The target is a DUF86 domain-containing protein from Cyanophyceae.

Target sequence: MRQPEEENLVYLNDILQCIQDIATYTQAGEAEFMRSKLIRDAIMRNFEVMGEATKRLSSELRQQYPEIPWRRMAGFRDVLIHNYMRIDIATVWNAVQELPPIQLRLESIRQDLINSDS

Starting minibinder: GSERERLKRRLRRTIVESAAKIEELYAELAIVKAAKKRFEEEGGKESPEALAADEKAKEIQRAILEAYYDKSEAKDKLEEL

Predicted starting complex, target first:
């Protein structure tokens, strides 16, 4: 079954919104991230939503942009849902630090899809 | 048919191998994190040994994420058969 580009745009927007929310939650910096379980739980929830949206992207889109770590993004959801107690806060913080270059590339990909749709 | 049964066997093998890989990676991660802590105590967080252990821990954690994805995908496909 073919997945239309409009559905990919929805999922890309969901991913980008999650990244923006994580950026908002981390703007006070690493020290506040390490102190606040509330902030860490909010960030992990956004990674779960991001991973689910990643799984819903078409395989064709993911193959077209292999520089994005799609498998790790999707797999993070699975760890968070099934093995929450094994993931440590340093691993979550490292994932947060990987987001800015991913965000820039995803914004470019979204623009490519918008341009090709018109 | 026999092709469907071969696919089911491959998916079951993938599930078992991915689960074993995950446990191996968590065991390795525990060892590396303990080594990182000792290196940091001995030479500081910026010592070459501490930095190398930190990078190894990150590599292992990334591999864990991918192994969970592989296991989950194989389980989903098996249930569809």

Every structure and change in binding described here is a computational prediction, unconfirmed by measurement.

## Y26H

Q: Y26, on the binder's first helix, hydrogen-bonds to the target's N83 and rests against its R86. Could you say whether Y26H is a favourable change?

A: It is predicted to be neutral, so the starting design remains the current lead. Histidine makes no lasting target contact, while the binder's S72 and D76 reach the target's D78 and K55. Either these compensate or the tyrosine contributes little.

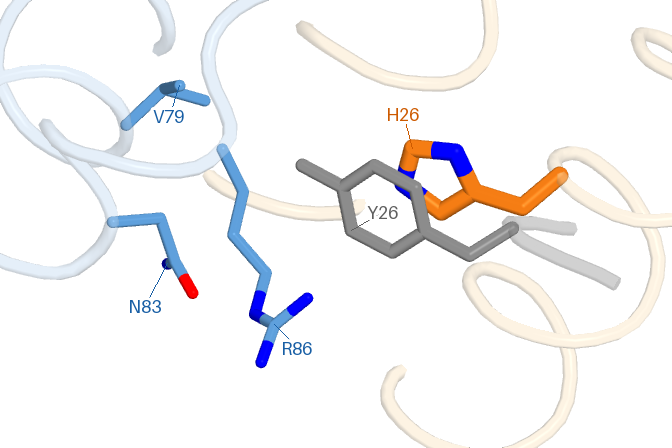
Y26H near target V79, N83 and R86, with the old side chain gray, the new one orange and target residues blue. Throughout, dashed lines are the polar contacts of just the one model drawn; the discussion ignores those that don't recur across predictions.

## K58Y

Q: K58, on the binder's second helix, lies against target N94. Is K58Y a gain-of-affinity substitution?

A: Yes, predicted affinity improves, and this mutant becomes the current lead. Tyrosine only grazes N94, but other contacts rearrange: the binder's L65, for example, leaves target R72 and meets T91. The ring's own contacts do not explain the gain.

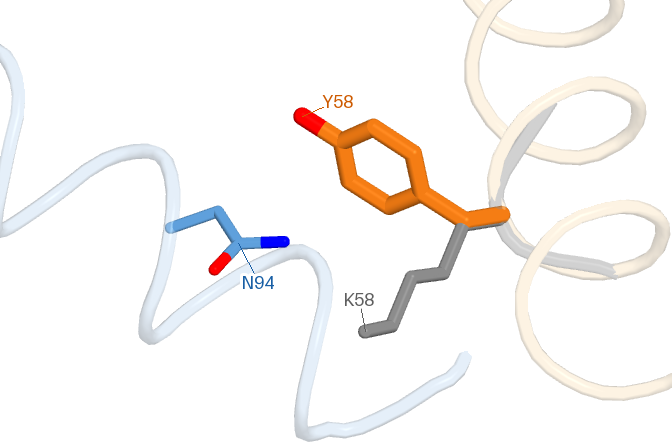
K58Y beside target N94, with the old binder overlaid on the new pose.

## R62H

Q: The binder's R62 sits close to target R72, another positive charge. Relative to the current lead, would R62H raise or lower binding?

A: Lower it, the prediction says. Histidine hydrogen-bonds to target R72 and E98, but the binder shifts, and its Q61 and L65 lose contact with target D88 and T91 respectively. The rearrangement may cost more than easing the repulsion saves.

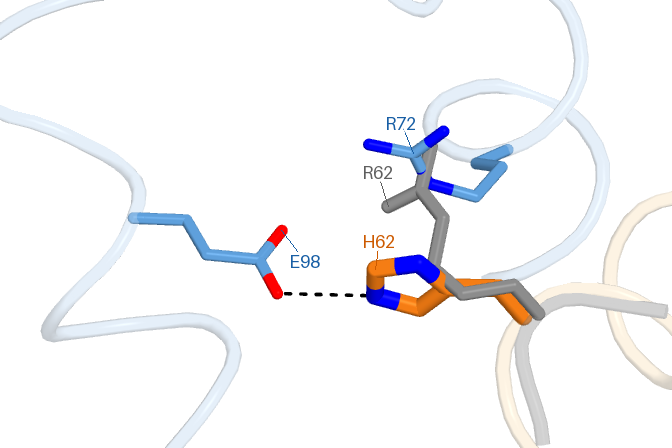
R62H with target R72 and E98, the old binder overlaid on the new pose.

## E73L

Q: The binder's E73, on the second helix, forms a salt bridge with target R71. Would E73L count as affinity maturation?

A: No, predicted affinity erodes sharply, and the model cannot place the binder reliably. Leucine cannot pair with arginine's charge, a plausible cause, though the uncertain structure leaves this open.

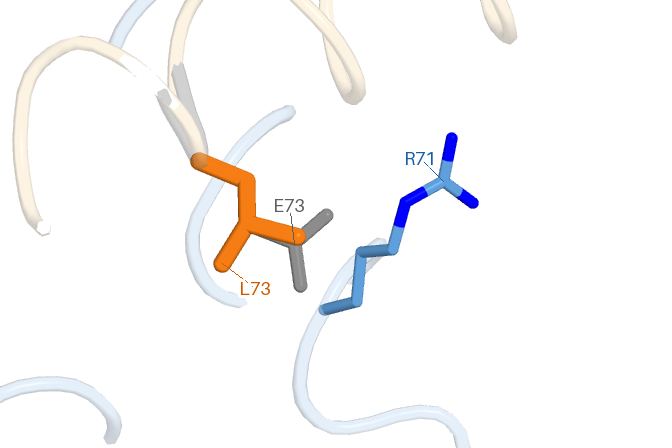
E73L near target R71, with the mutant overlaid on the earlier pose.

## D70Q

Q: One helical turn away, the binder's D70 also pairs with target R71. Is D70Q favourable for binding?

A: No, it is predicted to be strongly unfavourable, again without a trustworthy pose. Glutamine is polar but uncharged, which suggests that R71 wants an acidic partner here.

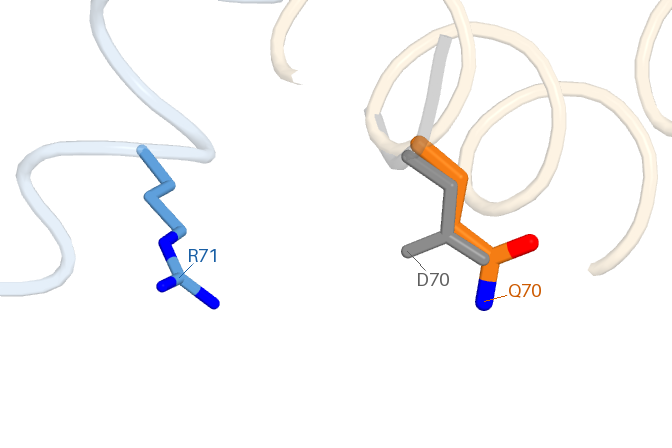
D70Q beside target R71.

## L65M

Q: L65, midway along the binder's second helix, touches target F76, V79 and T91. Does L65M gain affinity?

A: Yes, predicted affinity rises greatly, and the current lead now carries K58Y+L65M. The binder repositions, with methionine against target R72 and F76 and its Y58 against T91 and N94, although its E23 loses a salt bridge to target R86. An unbranched, flexible hydrophobic chain probably lets the helix seat better.

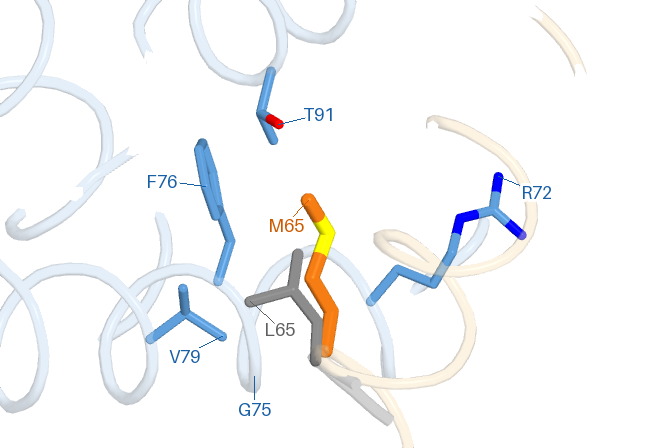
L65M with target R72, G75, F76, V79 and T91, the old binder overlaid on the new pose.

## Y26P

Q: In the current lead, Y26 hydrogen-bonds to target N83. Should we expect Y26P to raise or lower binding?

A: Lower it considerably, according to the model. Proline holds no steady contact, and the binder's Y58 and S72 lose target T91 and K55. Histidine gave up the N83 bond harmlessly earlier, so the likelier problem is proline distorting the first helix.

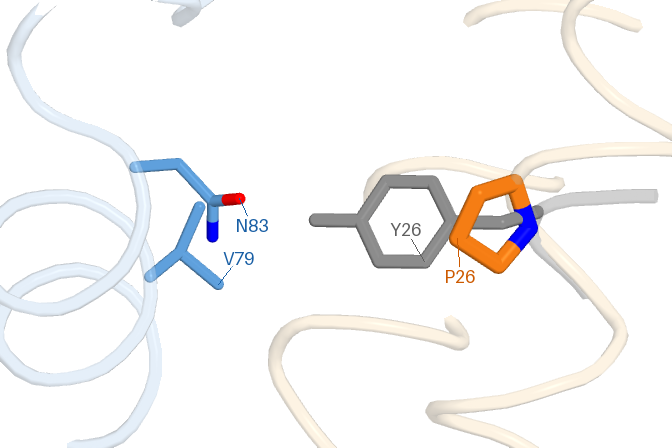
Y26P near target V79 and N83.

## Q61R

Q: The binder's Q61, on the second helix, touches and hydrogen-bonds to target T91. Does Q61R mature affinity?

A: No, modelled affinity declines. Arginine keeps both interactions and adds a salt bridge to target D88, but the binder's Y58 loses T91 and its bond to the target's A95 backbone, and its R62 loses target E98. A bulky charged group may fit poorly here, even with a partner available.

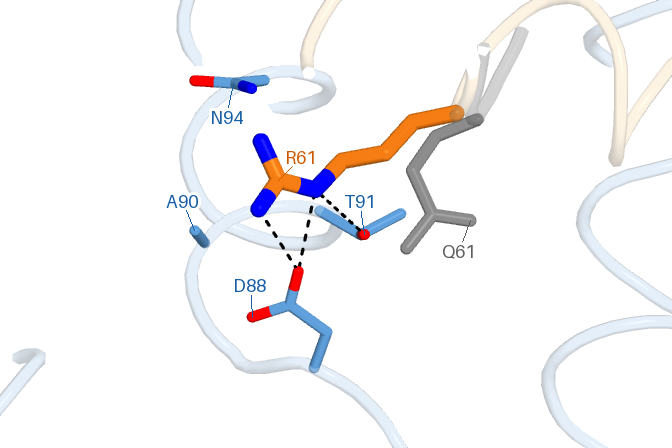
Q61R among target D88, A90, T91 and N94.

## R62H on the K58Y+L65M background

Q: The binder's R62 now lies against target R72 and forms a salt bridge with E98. Is R62H favourable in this setting?

A: It is predicted to be neither favourable nor harmful, and the current lead stands. Histidine still touches R72 and hydrogen-bonds to E98, perhaps enough to offset contacts lost by the binder's Y58 and E66. A substitution's effect can depend on the design around it.

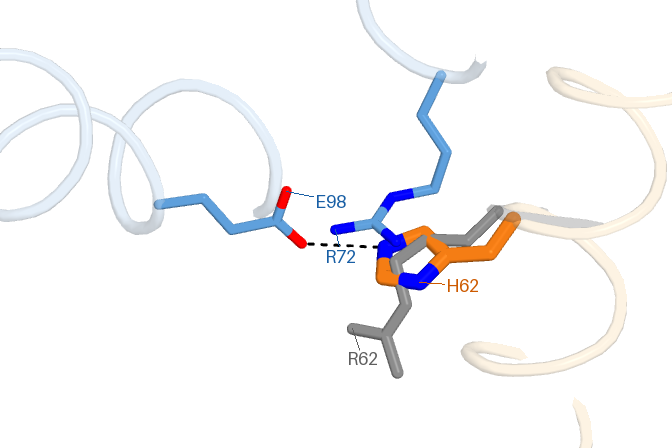
R62H with target R72 and E98.

## Q61L

Q: The binder's Q61 still donates or accepts a hydrogen bond at target T91. Is Q61L a gain-of-affinity substitution?

A: No, it reduces predicted affinity. Leucine contacts target V79, I87 and T91, but the hydrogen bond goes, as does the salt bridge from binder K33 to target D88. Its branched shape may suit this spot poorly despite the added hydrophobic contact.

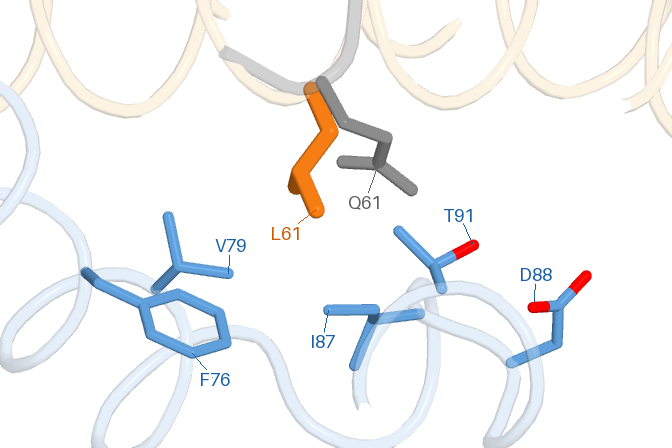
Q61L among target F76, V79, I87, D88 and T91.

## Y68H

Q: Y68, on the binder's second helix, lies across target D78, V79 and H82. Would Y68H raise or lower binding?

A: Neither; predicted binding is about unchanged, and tyrosine stays. Histidine keeps D78 and V79 and trades the H82 contact for a hydrogen bond to target N83. Either ring seems able to cover this patch.

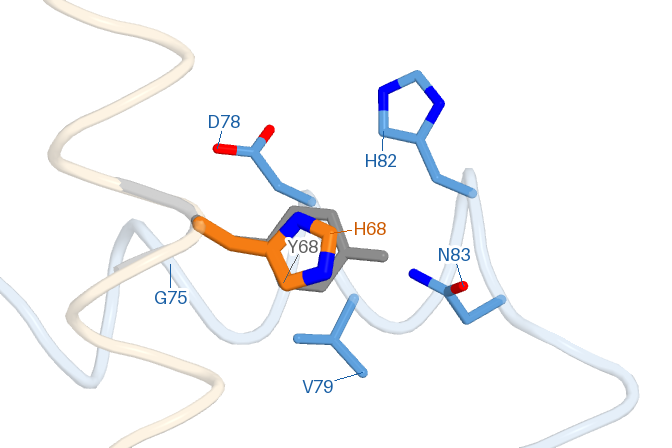
Y68H with target G75, D78, V79, H82 and N83.

## M65N

Q: The binder's M65 nestles against target R72 and F76. Would M65N be an affinity-maturing change?

A: No, computed affinity falls steeply. Asparagine touches both residues plus G75, but the binder's Q61 and E66 lose their polar links to target T91 and R72. A short amide is probably a poor match for the nonpolar surface around F76.

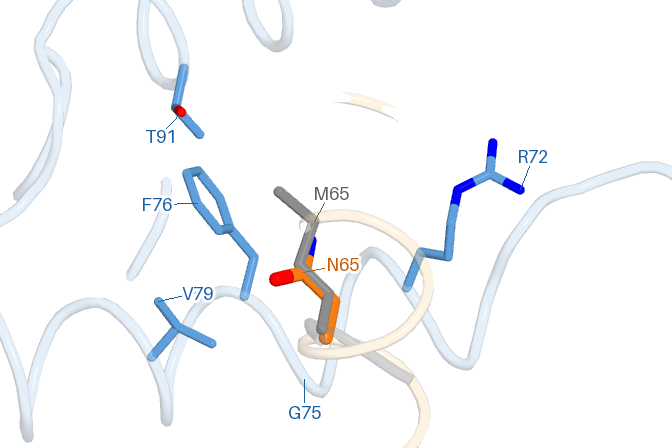
M65N among target R72, G75, F76, V79 and T91.

## R62D

Q: The binder's R62 pairs with target E98 while sitting beside the like-charged R72. Is R62D a favourable change?

A: No, the prediction is strongly unfavourable. Aspartate forms a salt bridge with R72, while the binder's E66 loses its own and Y58 sheds contacts. Histidine caused the same losses with little effect, so the culprit may be the negative charge near target E98 and binder E66.

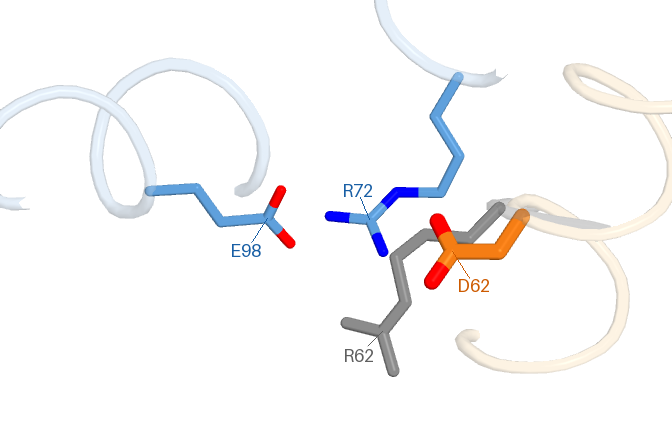
R62D with target R72 and E98.

## E66Q

Q: The binder's E66, on the second helix, forms salt bridges with both target R71 and R72. Does E66Q gain affinity?

A: No, predicted affinity drops heavily, and no reliable complex emerges. Glutamine has nearly the same shape as glutamate, so the missing charge is the likely cause.

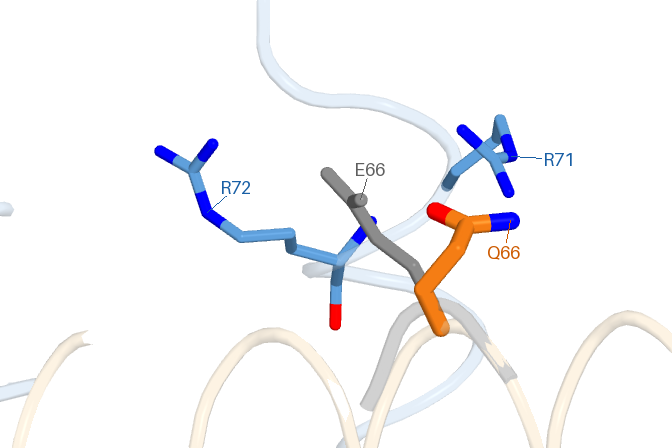
E66Q near target R71 and R72, with the mutant overlaid on the earlier pose.

## Q61M

Q: The binder's Q61 remains hydrogen-bonded to target T91. Relative to the current lead, would Q61M raise or lower binding?

A: Raise it, by prediction, and the current lead becomes K58Y+Q61M+L65M. Methionine touches target V79 and T91, and the binder's D54 gains a hydrogen bond to target N94, though its R62 loses the E98 salt bridge. Methionine may offer nonpolar contact without leucine's branching or arginine's charge.

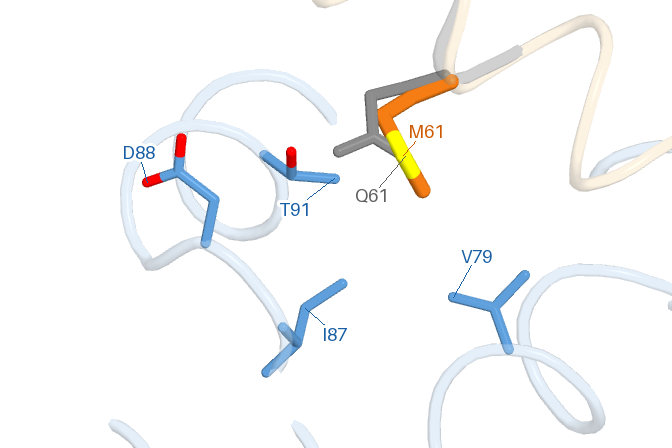
Q61M among target V79, I87, D88 and T91.

## S72K

Q: The binder's S72, on the second helix, hydrogen-bonds to target K55. Does S72K mature affinity?

A: No, it severely erodes predicted affinity and leaves the pose uncertain. A long, positive side chain facing another lysine plausibly brings both repulsion and crowding.

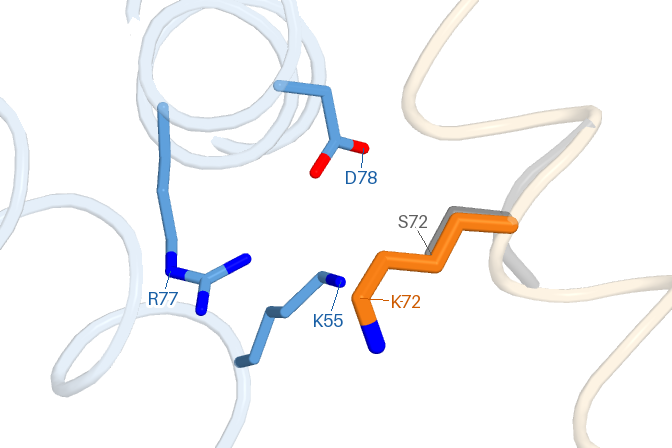
S72K near target K55, R77 and D78, with the mutant overlaid on the earlier pose.

## Y69Q

Q: The binder's Y69, also on the second helix, lies against target R71 and A74 and hydrogen-bonds to the target's R62. Is Y69Q favourable?

A: No, it is predicted to be very unfavourable. Glutamine still touches R71 and A74, but the hydrogen bond disappears and the binder shifts. Tyrosine's broad ring and long reach probably help hold the helix in place.

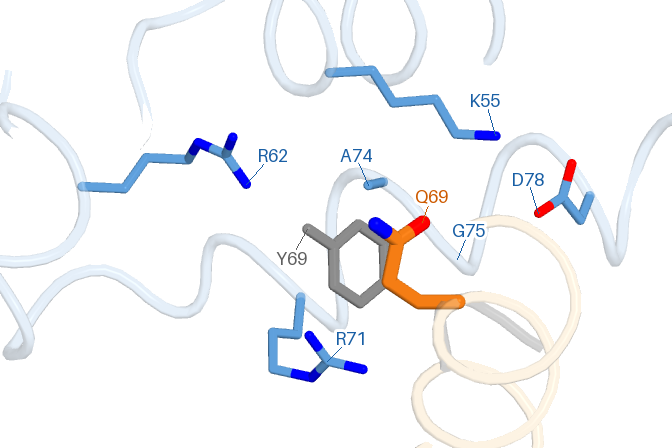
Y69Q with target K55, R62, R71, A74, G75 and D78.

## What the target wants

The best design is K58Y+Q61M+L65M, with a confidently modelled interface and much better predicted binding than the start.

Final sequence: GSERERLKRRLRRTIVESAAKIEELYAELAIVKAAKKRFEEEGGKESPEALAADEKAYEIMRAIMEAYYDKSEAKDKLEEL

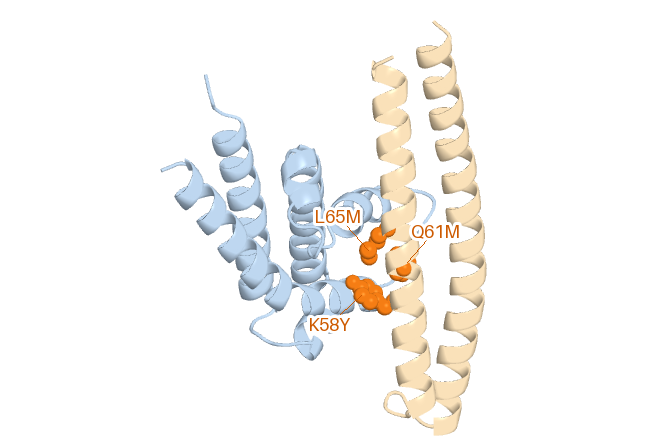
The final complex, with the target pale blue, the binder pale orange and the substituted side chains as orange spheres.

The predictions favour an interface carried by the binder's second helix. At its centre, methionines at 61 and 65 cover target V79, T91, R72, G75 and F76. Both do better than leucine, while arginine at 61 and asparagine at 65 fare poorly.

Rings flank this core. The binder's Y58 ends up against target T91, N94, A95 and E98, hydrogen-bonding to the last two, and its Y69 spans target R71, A74 and R62. Position 68 accepts tyrosine or histidine.

The models also favour keeping the binder's E66, D70 and E73 acidic for the target's R71 and R72, and a small polar residue at binder position 72 facing target K55. They argue against lysine there, aspartate at binder position 62 and proline at 26. An added salt bridge is not enough in itself: both R61 and D62 on the binder make one, and both lower predicted affinity.